# Fitting a minibinder to the surface of CcmA

This site on CcmA, the ATP-binding protein of a heme ABC exporter from Pseudomonadota, poses a mixed chemical problem. Greasy side chains lie among charged ones and stretches of exposed backbone. A binder has to cover the nonpolar surface while compensating the polar groups for any water it displaces.

Target sequence: MRVLIETGQATFSRAGEPVFEPVDLSVSGGQALVVRGANGAGKTTLLRLLAGILRPSSGRVSRHAPVAFLGHLAAFKGELNCRENLDFRRRFSGTGSGMSNSRALARVGLAGLGLRPARALSAGQKRRLGLAGLLVAPTAVWLLDEPYASLDDDGCTLVDTLLNDQLGRDGSVILSTHQRQPELQTPPEVLVVQRFAGET

Starting minibinder, 78 residues: MIDEEDFSNFKNLPDVFFKAAGEVDLEDPEQREHFINLGKAILKIGKKTGEEKLARKTAREVLEKYDDPELIKEVFKD

In silico complex, binder last:
Amino acid sequence: MRVLIETGQATFSRAGEPVFEPVDLSVSGGQALVVRGANGAGKTTLLRLLAGILRPSSGRVSRHAPVAFLGHLAAFKGELNCRENLDFRRRFSGTGSGMSNSRALARVGLAGLGLRPARALSAGQKRRLGLAGLLVAPTAVWLLDEPYASLDDDGCTLVDTLLNDQLGRDGSVILSTHQRQPELQTPPEVLVVQRFAGET
Amino acid sequence: MIDEEDFSNFKNLPDVFFKAAGEVDLEDPEQREHFINLGKAILKIGKKTGEEKLARKTAREVLEKYDDPELIKEVFKD
């Protein structure tokens, strides 16, 4: 399968110091990559580099297919309702292949909440709305920062189902998680992010 | 380095732009330039997808939070 996203010695610096040791990675369709590392090692920063939110301070990031990012904090317009937020994502995607708003909301356990303002959602409901965004505007690469956070057991099972569906359509997934092992039909590769050591 | 082809692969670029607004150090010239380029990419994609009005509204809403008129000028100058 063709590589969908890769890096060459990529890192990001804050106050002139790299956050983590430079990273090489390569993920192809049908592959999942789990990003591990100590708290504060830079897992979220790496995902932000892959998503293009941050520009790498050195090295390179290459995206060969469409990418979606679902971060720890939802990037919703809180004053808009759930349908309007999903419409916003769909319209910018330019694709007609995504799931309808009502089907996506039902799929993630938000049936009937289409007119609910996003700011009024619980943390778990906001996470589920973010997952619905992946369904209405599908991409070949998913970048997921703590996708299990704030979810109950049913929500975590939902995430696993969506990950398996993405991999089954030959898409790719890069995700961070603290404790939960994703339950995937194809075992994931693991990348350990190493905090920048600087000197001994 | 992200070029224009890299940005065309972002299907959720508005979400990326909203996120960057809270995370980019605008005192760092390279990060400031990156943020301006994300804003320009929003406008370019809006034009390509027939959503130019939505794209301009989105970019303006994000940029106005910084009280930095040079950001707005740079993103919208074409």

All structures here are computed, and changes in binding come from a structure predictor's assessment of each interface, not from measurement. Each variant is built on and compared with the best design so far, called the reference. Mutations always refer to the binder.

## 1. V16F

Val16, in the binder's second helix, rests against target Ile53. Replacing it with phenylalanine is predicted to diminish binding sharply. The binder can no longer be placed reliably, perhaps because an aromatic ring overfills a space suited to valine.

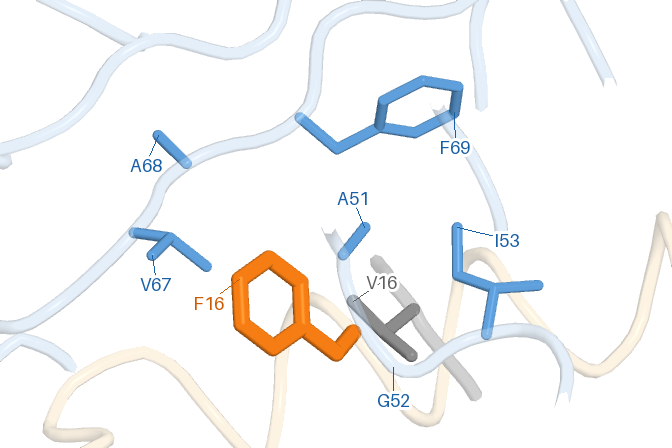
V16F near target Ile53, Val67 and Phe69, with the old side chain in gray, the new one in orange and target residues in blue. In every panel, a dashed line is a polar contact in that particular model; the text counts only contacts that most of the models share.

## 2. E23K and I45N

Binder Glu23, in helix 2, forms a salt bridge with target Arg48, while Ile45, in helix 3, contacts target Phe92. With lysine and asparagine in their places, the modelled interaction gets weaker, and no dependable binding arrangement emerges. Charge repulsion and the loss of a nonpolar contact are both plausible causes.

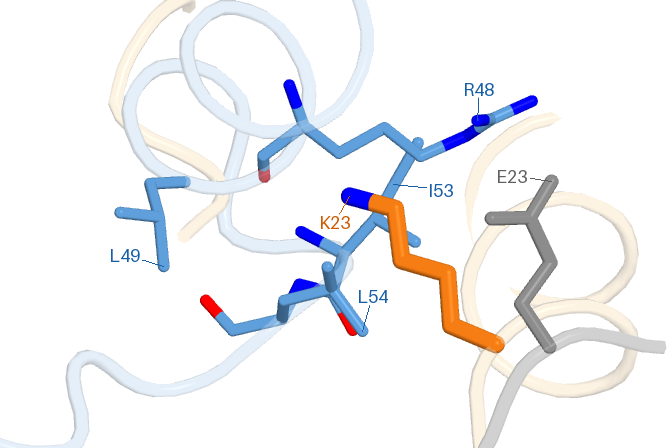
E23K overlaid on the reference pose, beside target Arg48 and Ile53.

## 3. L38E and A55L

Leu38, in binder helix 3, grazes target Gly52 and Ile53, and Ala55, in helix 4, meets target Phe92. Together, L38E and A55L are predicted to diminish binding. The binder's position becomes uncertain. Either a partly buried charge or crowding by the larger leucine could be responsible.

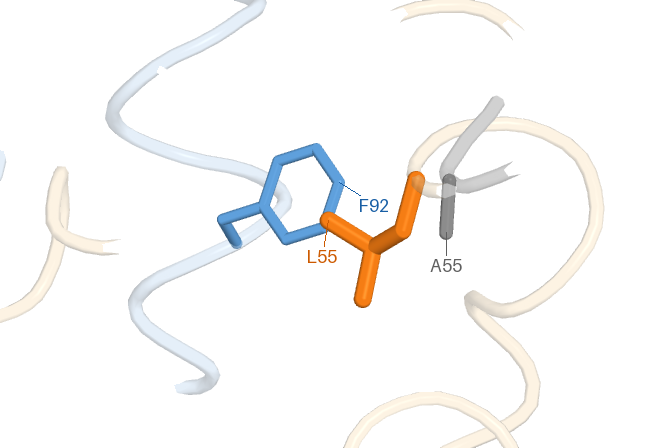
A55L overlaid on the reference pose, next to target Phe92.

## 4. K19D

Binder Lys19, in helix 2, touches target Ile53, Phe69 and Leu73, with its positive charge close to target Arg48. A switch to aspartate is predicted to boost binding, and this variant becomes the reference.

Asp19 forms a salt bridge with target Arg48 and still touches Phe69, so trading repulsion for attraction is the likely benefit. Binder Leu13, Val16 and Phe18 also gain contacts.

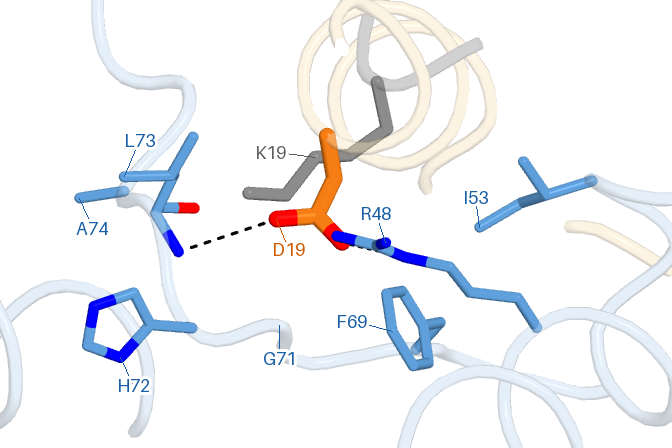
K19D among target Arg48, Ile53, Phe69 and Leu73.

## 5. F10G

From the loop after the binder's first helix, Phe10 reaches target Ala51, Gly52, Arg63 and Val67. The modelled interaction weakens when it becomes glycine.

Gly10 makes no lasting contact, and neighboring Asn9 loses its backbone hydrogen bond to target Val67. Removing the side chain probably both empties the site and loosens the loop.

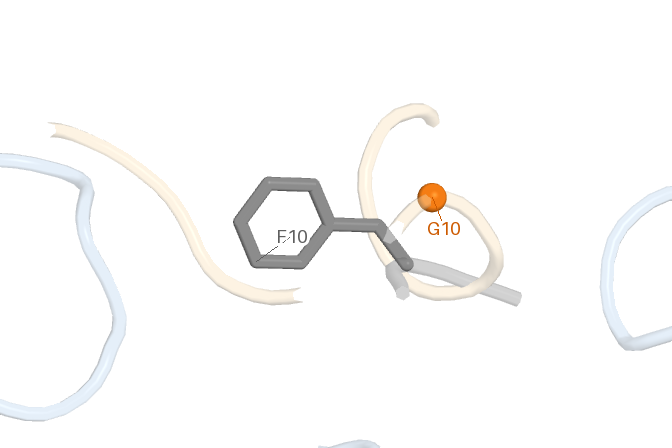
F10G, with the reference binder overlaid on the variant's pose.

## 6. G22E and I42F

Gly22, in binder helix 2, has no consistent target partner, while Ile42, in helix 3, lies against target Phe92. Introducing glutamate and phenylalanine leaves predicted binding about the same, so neither is kept.

Glu22 brushes target Leu73, and binder Phe42 reaches target Phe88 as well as Phe92. However, binder Asn12 loses its hydrogen bond to the backbone of target Phe69, and binder Leu13 loses touch with target Phe92. The gains and losses may cancel.

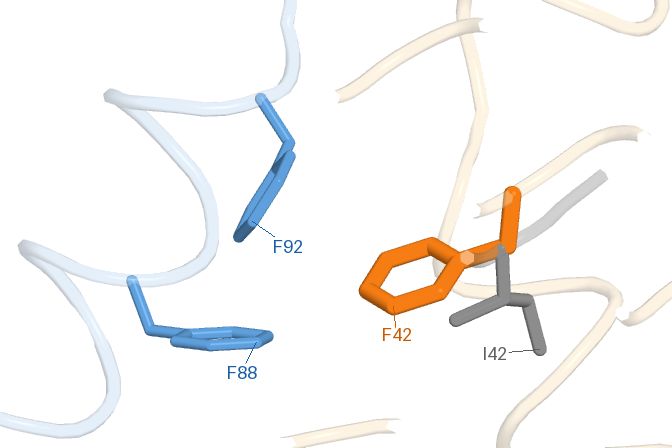
I42F beside target Phe88 and Phe92.

## 7. I45V and L54Y

Binder Ile45 contacts target Phe92, and Leu54, in helix 4, contacts target Lys77, Leu80 and Phe88. Changing them to valine and tyrosine makes the modelled interaction weaker.

Val45 keeps its partner, while Tyr54 retains target Leu80 and Phe88 but loses Lys77. The shorter valine or the bulkier tyrosine may fit less snugly, but their effects cannot be separated.

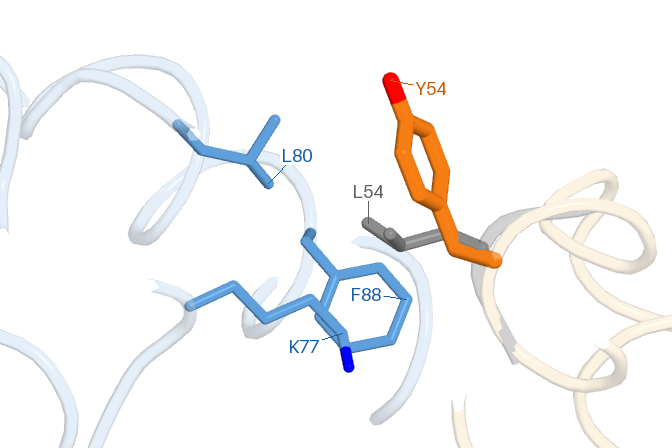
L54Y with target Lys77, Leu80 and Phe88.

## 8. H34K

His34, in binder helix 3, hydrogen-bonds to the backbone of target Gly52 and nestles against target Leu54 and Arg55. Lysine here is predicted to diminish binding greatly. No trustworthy pose remains. A flexible, positively charged chain is probably a poor substitute for a compact ring next to an arginine.

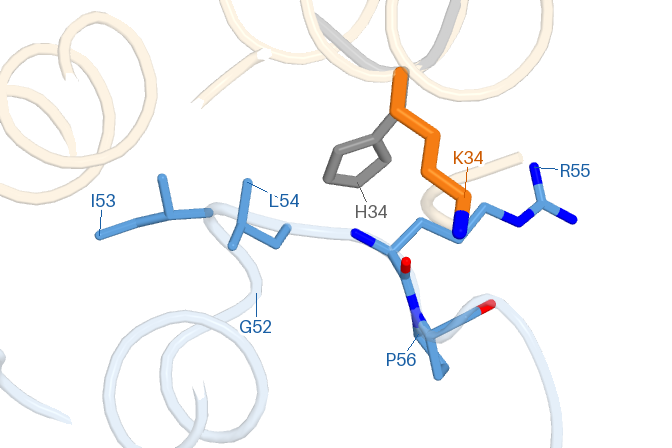
H34K overlaid on the reference pose, near target Gly52, Leu54 and Arg55.

## 9. H34T

Threonine, small and polar, now replaces the binder histidine that bonds to target Gly52. The modelled interaction gets much weaker, and the binder's placement is again unresolved. Threonine can donate a hydrogen bond but may be too short to make this one. Since it is neutral, the position's sensitivity seems to go beyond charge.

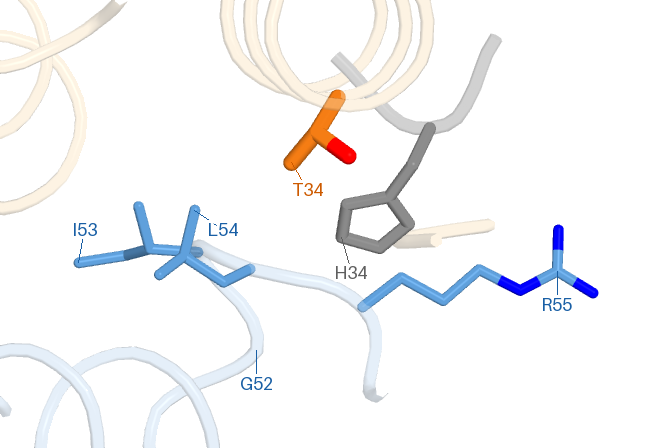
H34T alongside target Gly52, Leu54 and Arg55.

## 10. K57V

Lys57, in binder helix 4, forms a salt bridge with target Glu79. Predicted binding is essentially unchanged with valine, and the reference stands. Val57 has no persistent target contact, suggesting that the bridge contributes little, as is common when water competes for both charges.

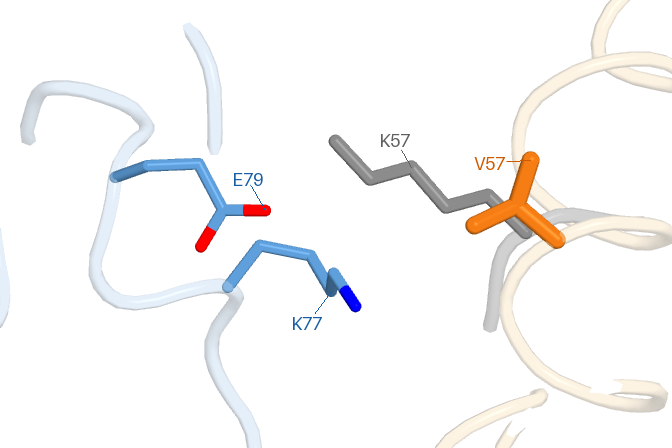
K57V near target Lys77 and Glu79.

## 11. K11G and D19K

Lys11, in the binder's loop, touches target Pro66, Ser93 and Thr139 and hydrogen-bonds to the backbones of Val67 and Ser93. It becomes glycine, while binder Asp19, the partner of target Arg48, returns to lysine. The combination is predicted to boost binding and becomes the reference.

Gly11 keeps the backbone bond to target Val67, and Lys19 bonds to the backbone of target Leu73. This variant differs from the start only by K11G, yet outranks the K19D design, which points to glycine as the source of the gain. Its flexibility may let the loop settle more comfortably.

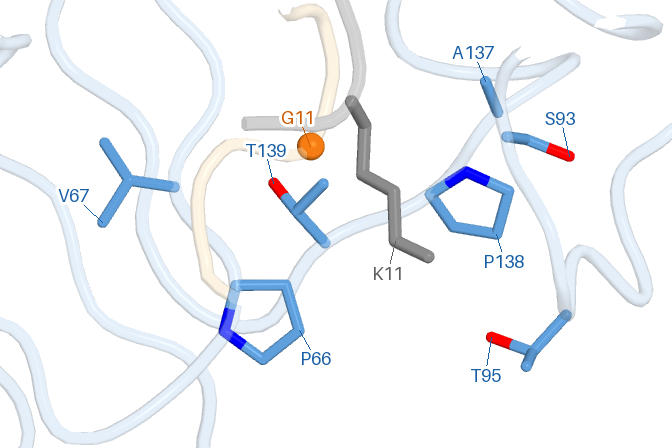
K11G near target Pro66, Val67, Ser93 and Thr139.

## 12. F10I

In the current reference, binder Phe10 leans on target Gly52 and Arg63. With isoleucine there, the modelled interaction gets stronger, and F10I is carried forward.

Ile10 makes only light contact with target Ala51, Gly52, Arg63 and Val67, but binder Asp6 gains a hydrogen bond to the backbone of target Arg63. Isoleucine may support the loop as glycine cannot, while leaving its neighbors more room than phenylalanine does.

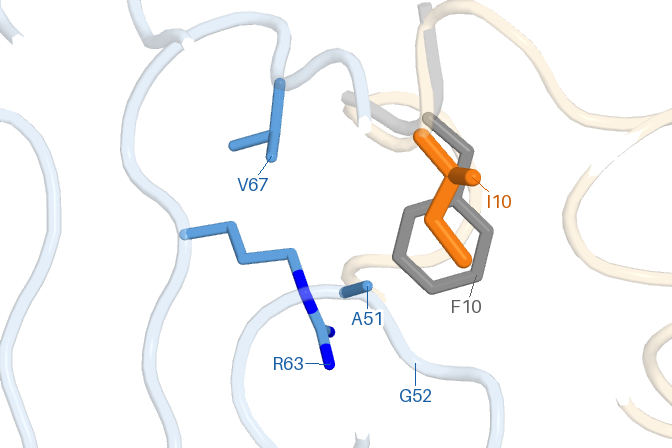
F10I among target Ala51, Gly52, Arg63 and Val67.

## 13. H34I

Binder His34 still bonds to target Gly52 and lies against Leu54 and Arg55. Substituting isoleucine brings a large drop in predicted binding, with no convincing docked arrangement. This side chain cannot form a hydrogen bond. Taken with lysine and threonine, it suggests that the site needs histidine's combination of shape and polarity.

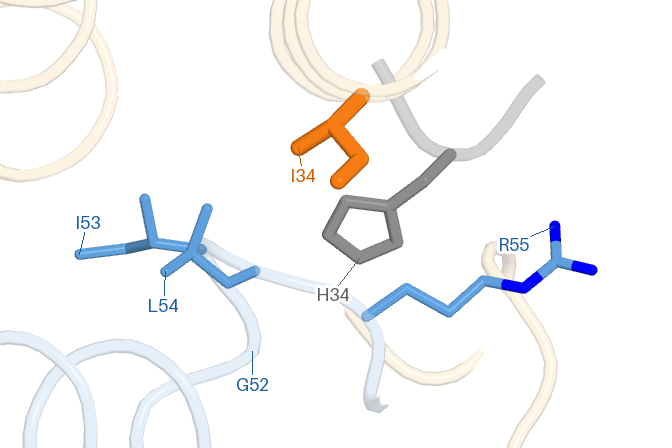
H34I next to target Gly52, Leu54 and Arg55.

## 14. I10F and F18I

Binder Ile10, lightly touching the target around Gly52 and Arg63, reverts to phenylalanine. Phe18, in helix 2, which contacts target Lys77 and Phe88, becomes isoleucine. The modelled interaction gets weaker.

Phe10 resumes its earlier contacts, binder Asp6 loses its hold on target Arg63, and Ile18 only skims target Ala75. Undoing F10I probably accounts for some of the decline, leaving the cost of F18I uncertain.

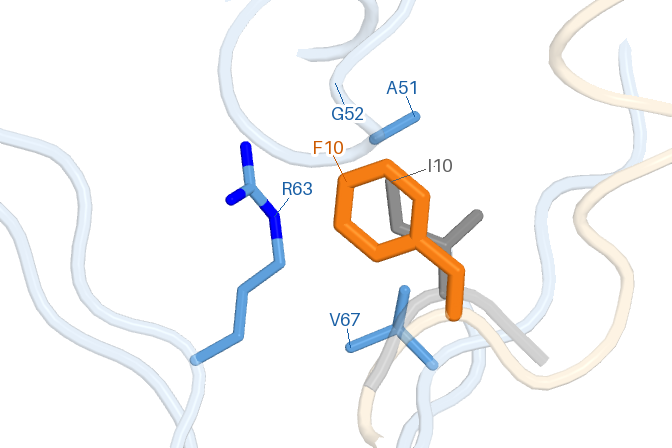
I10F with target Ala51, Gly52, Arg63 and Val67.

## 15. A55G

A55G removes the methyl group that binder Ala55 sets against target Phe92. The modelled interaction holds about steady, and the reference keeps alanine. Gly55 retains a faint contact with the ring, so the methyl group appears to add little.

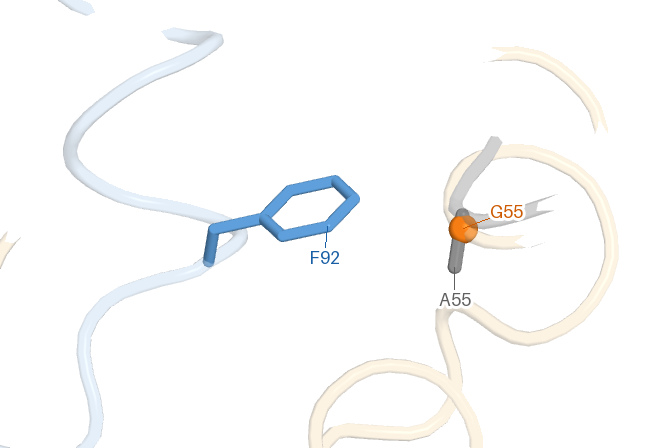
A55G beside target Phe92.

## 16. G22E and I42F

This pair returns on a reference carrying Ile10, Gly11 and Lys19. Here binder Gly22 has no regular partner, and Ile42 only grazes target Phe92. The mutations are predicted to boost binding, and both are kept.

Glu22 now touches target Ala74 and hydrogen-bonds to the backbone of Ala75, while Phe42 engages target Phe88 and Phe92. Unlike in variant 6, binder Asn12 keeps its bond to target Phe69. The altered background may accommodate the pair better, though neither mutation can be credited alone.

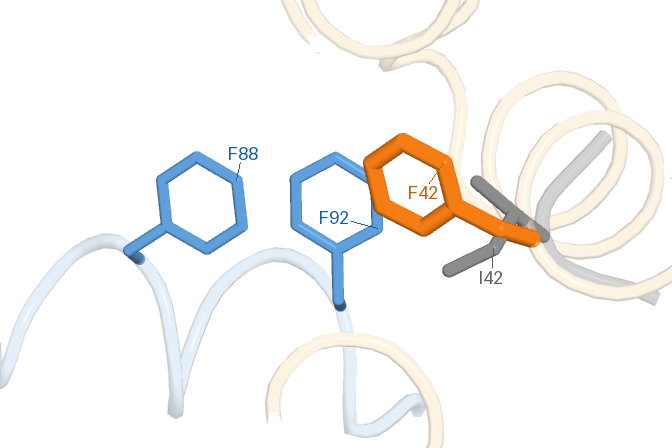
I42F with target Phe88 and Phe92.

## What the predictions favor at this site

Variant 16 is the best design overall. It carries F10I, K11G, G22E and I42F, and its predicted binding is far stronger than that of the start, with a confidently modelled interface.

Final sequence: MIDEEDFSNIGNLPDVFFKAAEEVDLEDPEQREHFINLGKAFLKIGKKTGEEKLARKTAREVLEKYDDPELIKEVFKD

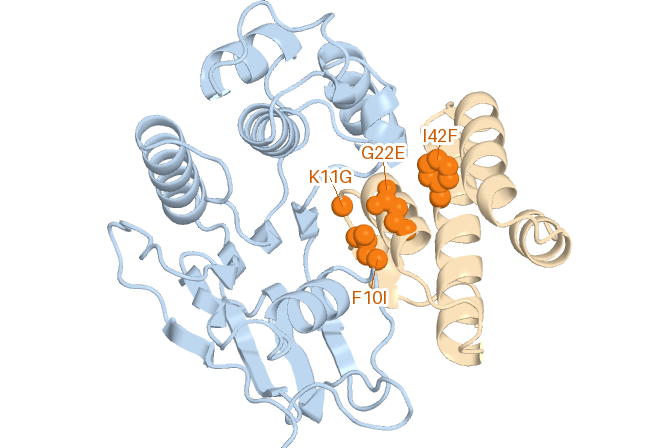
The final complex, with the target in pale blue, the binder in pale orange and side chains that differ from the start as orange spheres.

The predictions favor a binder that hydrogen-bonds to CcmA's exposed backbone. Binder Asn9 and Gly11 pair with target Val67, Asn12 with target Phe69, and His34 with target Gly52. The loop fares best with a medium-sized nonpolar residue at position 10 and glycine at 11.

Target Phe88 and Phe92 call for nonpolar cover, supplied by binder Pro14, Phe18, Phe42, Ile45 and Leu54. The benefit of Phe42 is seen only together with Glu22, and depends on the rest of the binder. Acidic binder residues meet the target's positive charges: Asp15 pairs with Lys77 and Arg89, Glu23 with Arg48, and Glu51 with Arg91. Aspartate at binder position 19 is also favored in the starting background, but is untested with Gly11.

The clearest changes to avoid in the binder are replacing His34, putting a bulky ring at position 16 and removing the side chain at 10. Paired mutations suggest further caution about a positive charge at 23, polar residues at 38 or 45, and extra bulk at 54 or 55.